Biochemist: An aspartate sits on an exposed strand of our target, a MIP18 family-like domain-containing protein from Pseudomonadota, and an 88-residue minibinder pairs with that strand.

The target sequence is: MTHAPDQDPVEGTPLIAPSSVDHPLHEQAVEACRSVYDPEIPVNIYDLGLIYTIAITSENDVSVKMSLTAPGCPVAGEMPGWVHEAISGVGGVRNVDVALVWEPPWGMEMMSDEARLELGFM

The starting binder is: QDDALEFMALLRRRDKAVKSYILIERRAEDGTRIAEVNFFLRRDKNGRVTERYRREVERRIRRRAEEVLRELKGPGERVELEYYFEFQ

Here is the predicted structure of the unmutated complex.
Amino acid sequence: MTHAPDQDPVEGTPLIAPSSVDHPLHEQAVEACRSVYDPEIPVNIYDLGLIYTIAITSENDVSVKMSLTAPGCPVAGEMPGWVHEAISGVGGVRNVDVALVWEPPWGMEMMSDEARLELGFM
Amino acid sequence: QDDALEFMALLRRRDKAVKSYILIERRAEDGTRIAEVNFFLRRDKNGRVTERYRREVERRIRRRAEEVLRELKGPGERVELEYYFEFQ
């Protein structure tokens, strides 16, 4: 796809803001996010739509903006760290920044089609 | 403006000791916005974290983060910073 934040979200993916979809590390960053699961919902956080954007610079610095399914969750302080660790493990990634934000608030409409099928909503 | 990502991008450009960060936005019970920032920091050039180095880096980062926050906040808006430091 395209470089960092200039690219509109790709239809069919749960990303909701411009992301670096054509960067060589994009798919590996996505797969790293898919290795992280919500503790209450048996779906990875990328397909849940909890990863809002993945921005990757030409220096291979990765910036992620994400949210959670509920504010005040006891693991709110831990899940961004899980994402940070997963992406940091991708070969070629330099630095990783993760921001947990609450706007826009997450809703079930943000899930990928695959997550909806797995959870029985389609 | 996306304050969270802009805040940390500006801070990284201003301090080479900052390797990466995790930012968590939340609200205190009284409604005050809190930006909890977990800084992952580089060791000194000898791969060590002496007490002097730790104090200098942490003090410098606190000062810089306050400066950047003042540049990004609207007037009258209160945001408190909570800091955690980890050297890698």
């Amino acid at each position: 796809m395209t470089h960092a934040p200039d690219q509109d979200p790709v239809e069919g993916t749960p990303l909701i803001a411009p992301s670096s979809v054509d960067h060589p590390l994009h798919e590996q960053a996505v797969e790293a996010c898919r290795s992280v699961y919500d503790p209450e919902i048996p779906v990875n956080i990328y397909d849940l739509g909890l990863i809002y954007t993945i921005a990757i610079t030409s220096e291979n610095d990765v910036s992620v903006k994400m949210s959670l399914t509920a504010p005040g969750c006891p693991v709110a302080g831990e899940m961004p760290g899980w994402v940070h660790e997963a992406i940091s493990g991708v070969g070629g990634v330099r630095n990783v920044d993760v921001a947990l934000v609450w706007e826009p608030p997450w809703g079930m409409e943000m899930m990928s089609d695959e997550a909806r099928l797995e959870l029985g909503f389609m | 403006q996306d304050d969270a990502l802009e805040f940390m991008a500006l801070l990284r450009r201003r301090d080479k000791a900052v390797k990466s960060y995790i930012l968590i936005e939340r609200r205190a019970e009284d409604g005050t916005r809190i930006a909890e920032v977990n800084f992952f920091l580089r060791r000194d050039k000898n791969g060590r974290v002496t007490e002097r180095y730790r104090r200098e880096v942490e003090r410098r980062i606190r000062r810089r983060a306050e400066e950047v926050l003042r540049e990004l906040k609207g007037p009258g808006e209160r945001v408190e910073l909570e800091y955690y430091f980890e050297f890698q």

Structural biologist: Every structure and binding outcome here is computed rather than measured.

Biochemist: Binder R12, in helix 1, forms a salt bridge with that aspartate, target D97. Is R12K a stronger binder, a weaker one, or no change?

Structural biologist: Much stronger, as predicted, so it becomes the parent sequence. Lysine keeps the bridge, while binder S20 loses its hydrogen bond to target H84. The shorter side chain may fit better, but the contacts don't explain so large a gain.

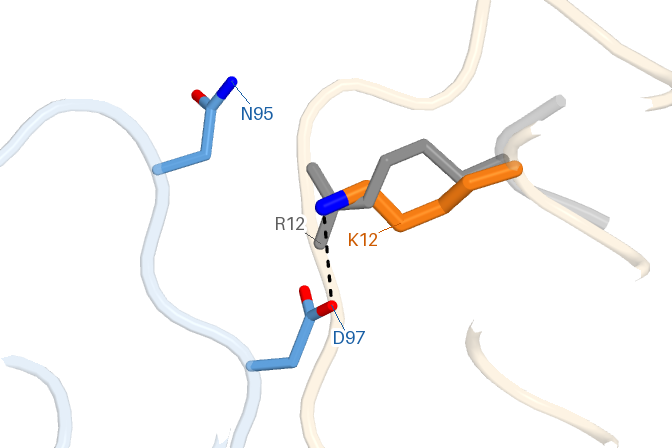
R12K near target N95 and D97, with the old side chain gray, the new one orange and target residues blue. In every panel, a dashed line is a polar contact in that particular model; only those that persist from model to model count as bonds in the text.

Biochemist: Binder D2, in a loop, has no stable contact; E25, in strand 1, makes backbone hydrogen bonds to target L100 and W102 and rests on V101. Would D2E with E25R strengthen the grip?

Structural biologist: No, the predicted grip is far weaker. No reliable bound arrangement emerges, and neither replacement can be blamed alone.

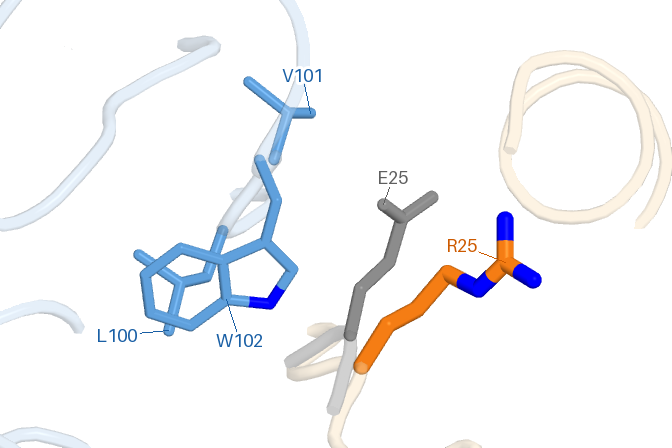
E25R beside target L100, V101 and W102.

Biochemist: Binder K12 pairs with target D97, and binder F40, in strand 2, leans on target H84. Is K12R with F40Y tighter or looser than the parent sequence?

Structural biologist: Far looser, by prediction. Both contacts persist, and binder S20 regains its bond to H84. Restoring arginine could account for the loss, so the tyrosine's effect is unclear.

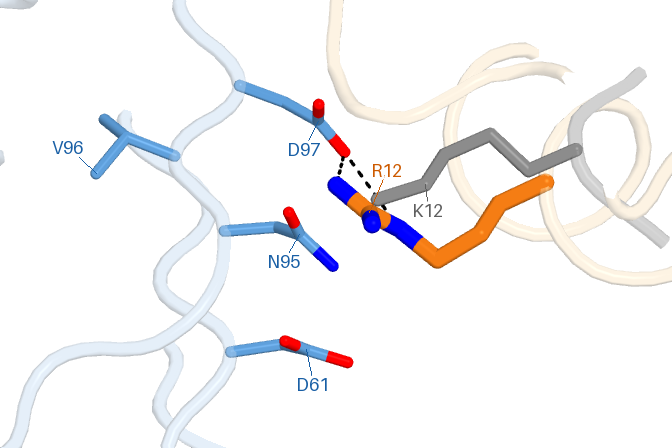
K12R with target D61, N95, V96 and D97.

Biochemist: D2L puts leucine at that uncontacted loop position. Is binding increased, decreased or unchanged?

Structural biologist: Predicted binding is increased, and this variant becomes the parent sequence. Leucine finds no lasting partner either, and binder S20 loses a hydrogen bond to the backbone of target V96. Neither explains the improvement.

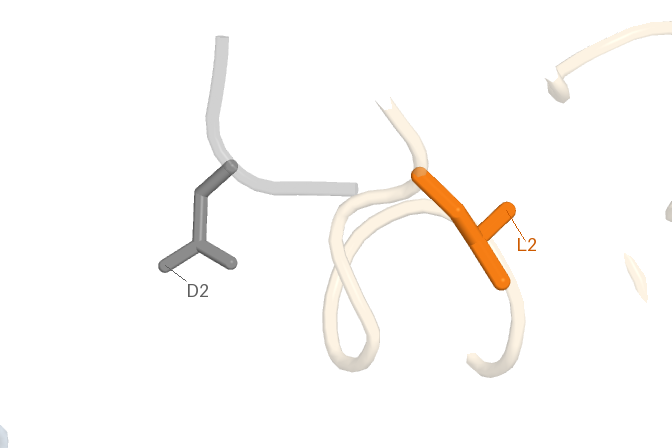
D2L, with the old binder laid onto the new pose.

Biochemist: Binder Y21, in strand 1, lies against target D97 and bonds through its backbone to D97 and V98. Does Y21I, with L2F in the loop, bind more strongly, more weakly or the same?

Structural biologist: More strongly in the model, and both replacements join the parent sequence. I21 keeps the backbone bonds, while F2 has no steady contact. Binder L5 gains target T53, binder M8 gains target D97 and V98, and binder F40 leaves target H84. Isoleucine favors strands and may let helix 1 settle closer, though the credit can't be divided.

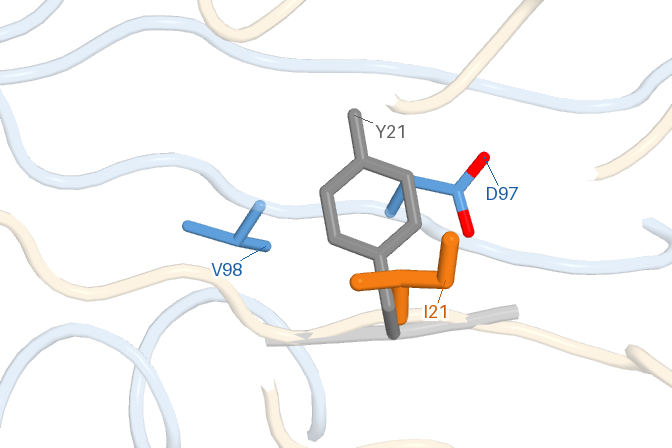
Y21I beside target D97 and V98.

Biochemist: Binder M8, in helix 1, now covers target D97, V98 and A99. Would M8F strengthen the grip?

Structural biologist: No, predicted binding stays roughly level, so methionine remains. Phenylalanine covers the same residues, suggesting that either hydrophobic side chain serves.

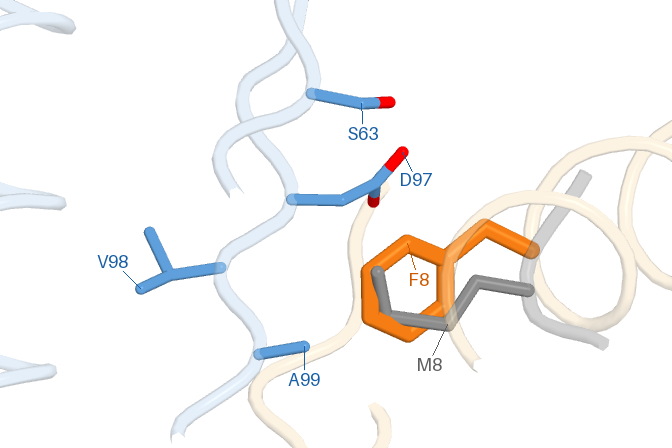
M8F with target S63, D97, V98 and A99.

Biochemist: Binder S20, in strand 1, only grazes target H84, V96 and D97. Is S20G tighter or looser?

Structural biologist: Looser, as modelled. Glycine brushes just V96 and D97, and binder F40 returns to H84. Glycine's flexibility may unsettle the strand.

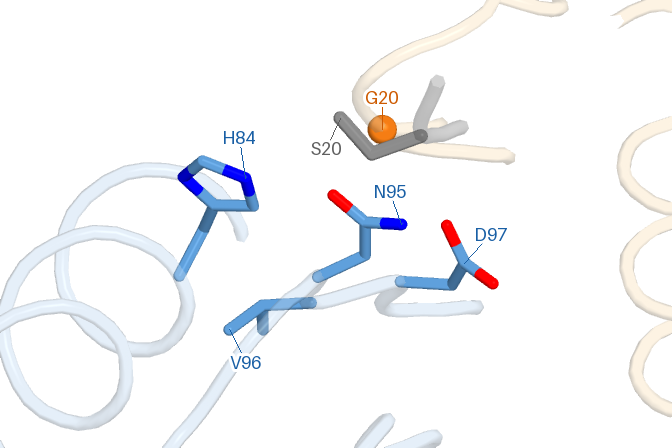
S20G near target H84, N95, V96 and D97.

Biochemist: How would you classify S20H, at the same lightly touching serine?

Structural biologist: Predicted binding is greatly decreased. Histidine presses against target H84 and hydrogen-bonds to it, but accommodating the ring probably costs more than those contacts return.

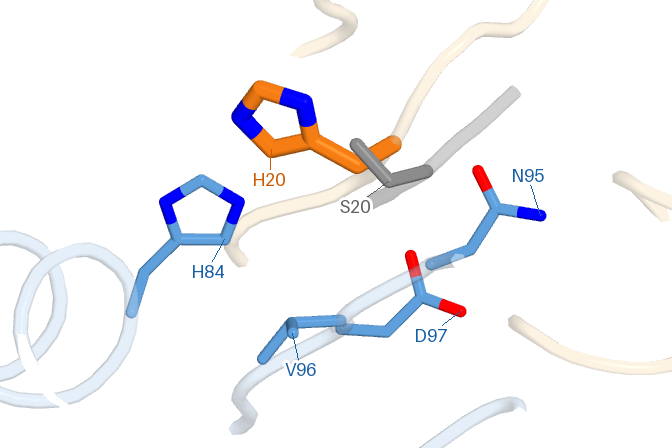
S20H near target H84, N95, V96 and D97.

Biochemist: And S20L there: stronger, weaker or no change?

Structural biologist: Much weaker, by prediction. Leucine takes over target H84 from binder I22, and binder I24 loses target G77 and P80. Despite a new salt bridge from binder R27 to target E103, the bulk seems to pry the strand off the target's helix.

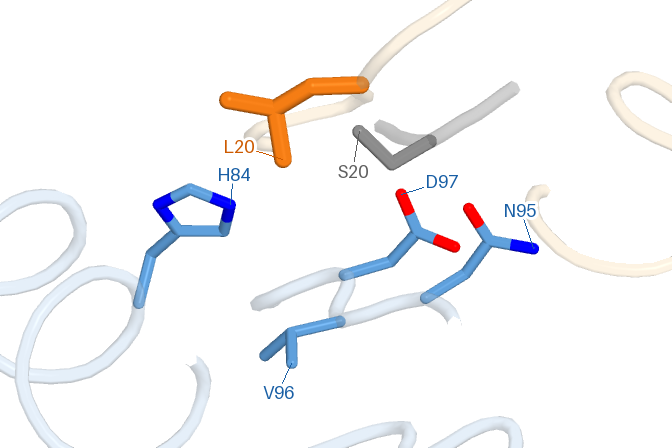
S20L near target H84, N95, V96 and D97.

Biochemist: Binder I24, in strand 1, nestles against target G77, P80 and L100, while binder E25 runs along target L100 to W102. Would I24W with E25A strengthen the grip?

Structural biologist: No, it is predicted to weaken sharply, with no dependable placement of the binder. Tryptophan may overfill the space, though alanine, a poor strand former, could contribute.

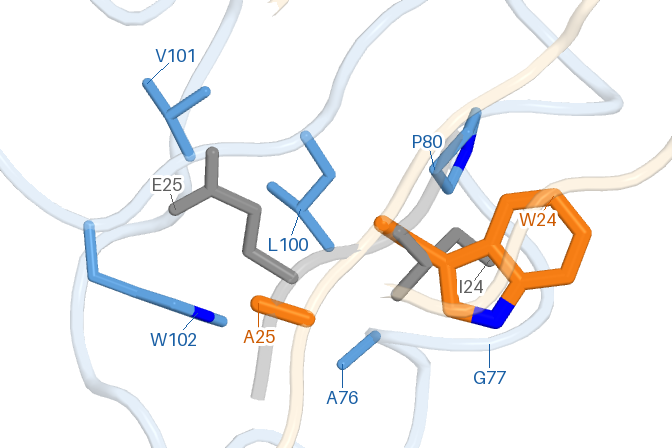
I24W and E25A laid onto the earlier design's pose, with target A76, G77, P80 and L100 to W102.

Biochemist: Binder R64, in helix 2, has no regular target partner. Is R64Y tighter or looser?

Structural biologist: Neither; predicted affinity about matches the parent sequence, which stands. Tyrosine also stays off the target, presumably leaving the interface undisturbed.

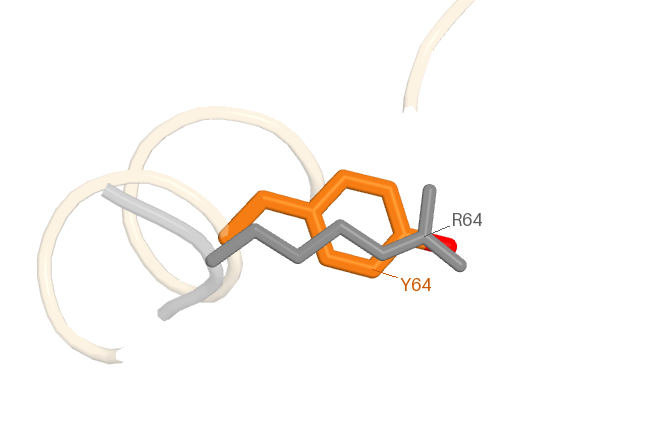
R64Y, with no target residue close enough to draw.

Biochemist: Back at binder S20, skimming target H84, V96 and D97, does S20W leave binding increased, decreased or unchanged?

Structural biologist: Greatly decreased in the prediction, which finds no convincing complex. As with histidine and leucine, crowding is the likely cause.

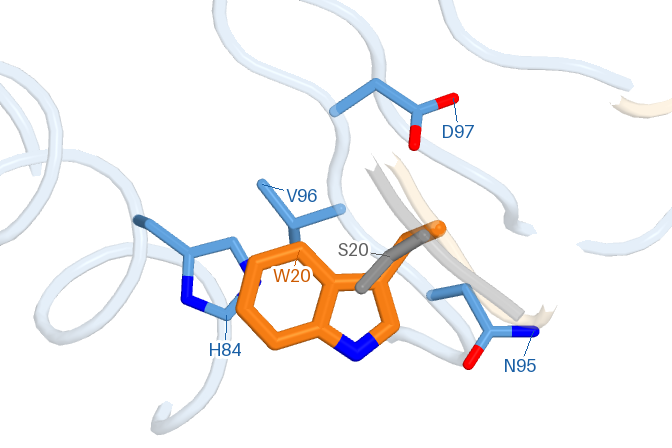
S20W laid onto the earlier design's pose, near target H84, N95, V96 and D97.

Biochemist: Binder I21 holds target D97 and V98 through its backbone. Is I21K stronger, weaker or no change?

Structural biologist: Weaker, as computed. Lysine keeps those bonds and adds packing and a salt bridge with D97, but binder K12 stops packing there. The two lysines may compete for one aspartate.

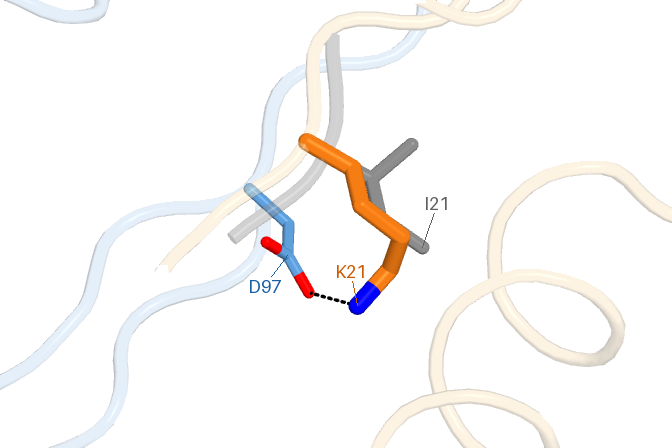
I21K beside target D97.

Biochemist: Binder E25 touches target V101 between its backbone bonds to L100 and W102. Would E25K strengthen the grip?

Structural biologist: No, expected binding stays about where it is, and glutamate remains. All three contacts survive the charge reversal, suggesting that the backbone matters more than charge here.

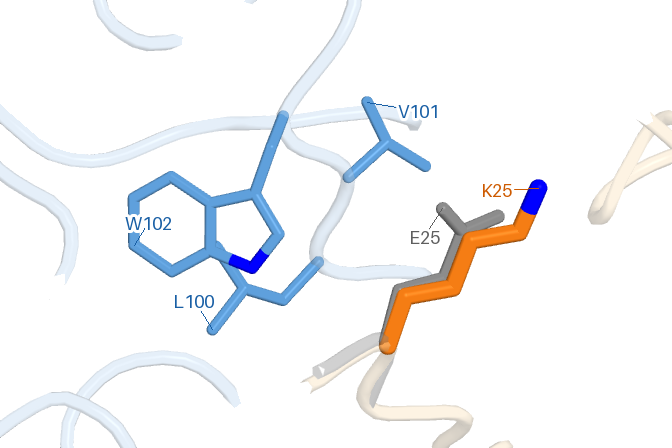
E25K beside target L100, V101 and W102.

Biochemist: Binder R26, in strand 1, just reaches target W102. Is R26L tighter or looser?

Structural biologist: Neither, by prediction, so it isn't kept. Leucine loses that glancing contact, which apparently contributes little.

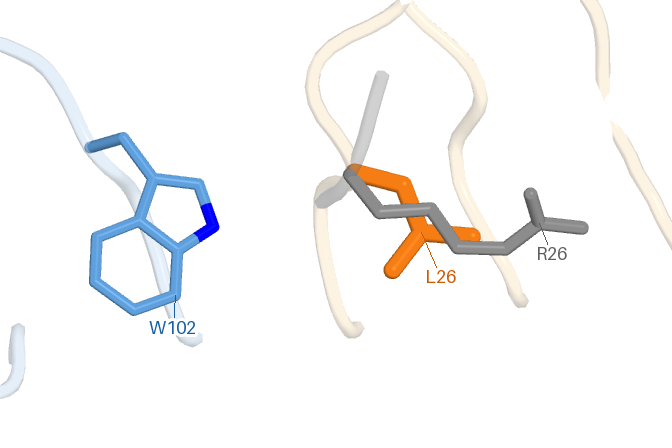
R26L near target W102.

Biochemist: Binder A35, in strand 2, makes no consistent target contact. How would you classify A35N?

Structural biologist: Predicted binding is essentially unchanged, and alanine stays. Asparagine finds no partner, while binder E25 shifts its packing from target V101 to W102, seemingly an even trade.

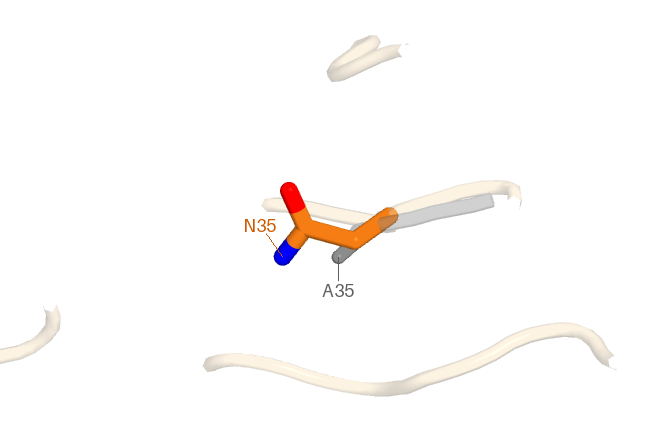
A35N, with no target residue close enough to draw.

Biochemist: Binder E80, in strand 3, also lies outside the interface. Is E80R stronger, weaker or no change?

Structural biologist: No real change is predicted, so the parent sequence stands. Arginine doesn't engage the target either, which probably explains the indifference to charge.

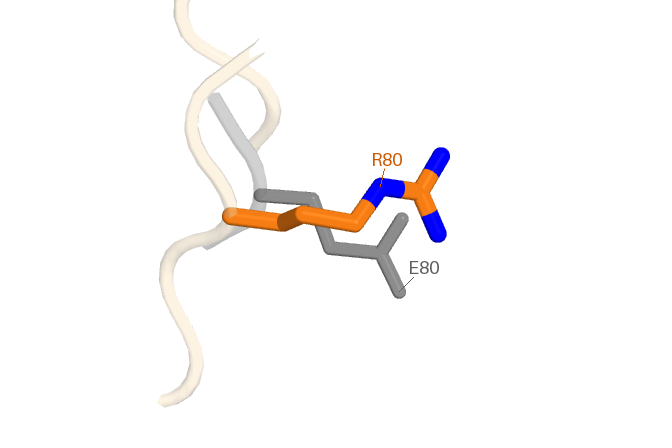
E80R, with no target residue close enough to draw.

Biochemist: Which variant ranks best overall?

Structural biologist: The one carrying D2F, R12K and Y21I, predicted to bind far better than the start, with a confidently modelled interface.

Its sequence is: QFDALEFMALLKRRDKAVKSIILIERRAEDGTRIAEVNFFLRRDKNGRVTERYRREVERRIRRRAEEVLRELKGPGERVELEYYFEFQ

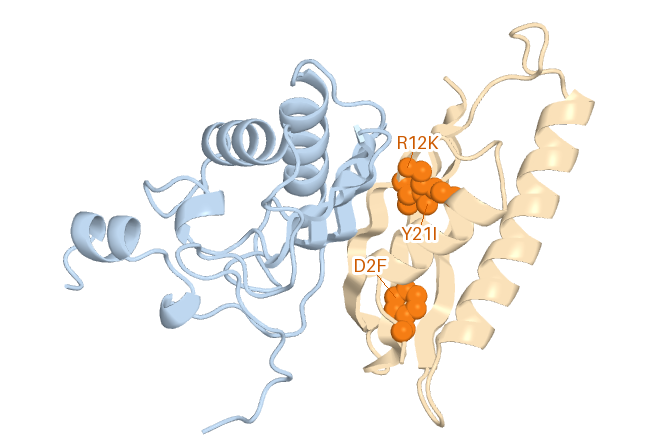
The whole final complex, target pale blue and binder pale orange, with side chains that differ from the start as orange spheres.

Biochemist: So what does this target want from a binder?

Structural biologist: The predictions favor a strand whose backbone, at binder positions 21, 23 and 25, hydrogen-bonds to target D97, V98, L100 and W102. Aliphatic side chains pack alongside it: binder I22 on target P80 and H84, binder L23 on target A99, and binder I24 on target G77, P80 and L100.

From helix 1, they favor lysine over arginine at 12 to meet target D97. Hydrophobic binder L5 covers target T53, S63 and K65, methionine or phenylalanine suits position 8, and nearby binder D3 bridges to target K65. Leucine does better than aspartate at binder position 2, for no evident reason.

They favor keeping serine at binder position 20, avoiding both glycine and bulk, and isoleucine over lysine at 21. They also disfavor the pairs D2E with E25R and I24W with E25A. An added hydrogen bond or salt bridge is no guarantee of better predicted binding here; preserving the strand's fit appears to matter more.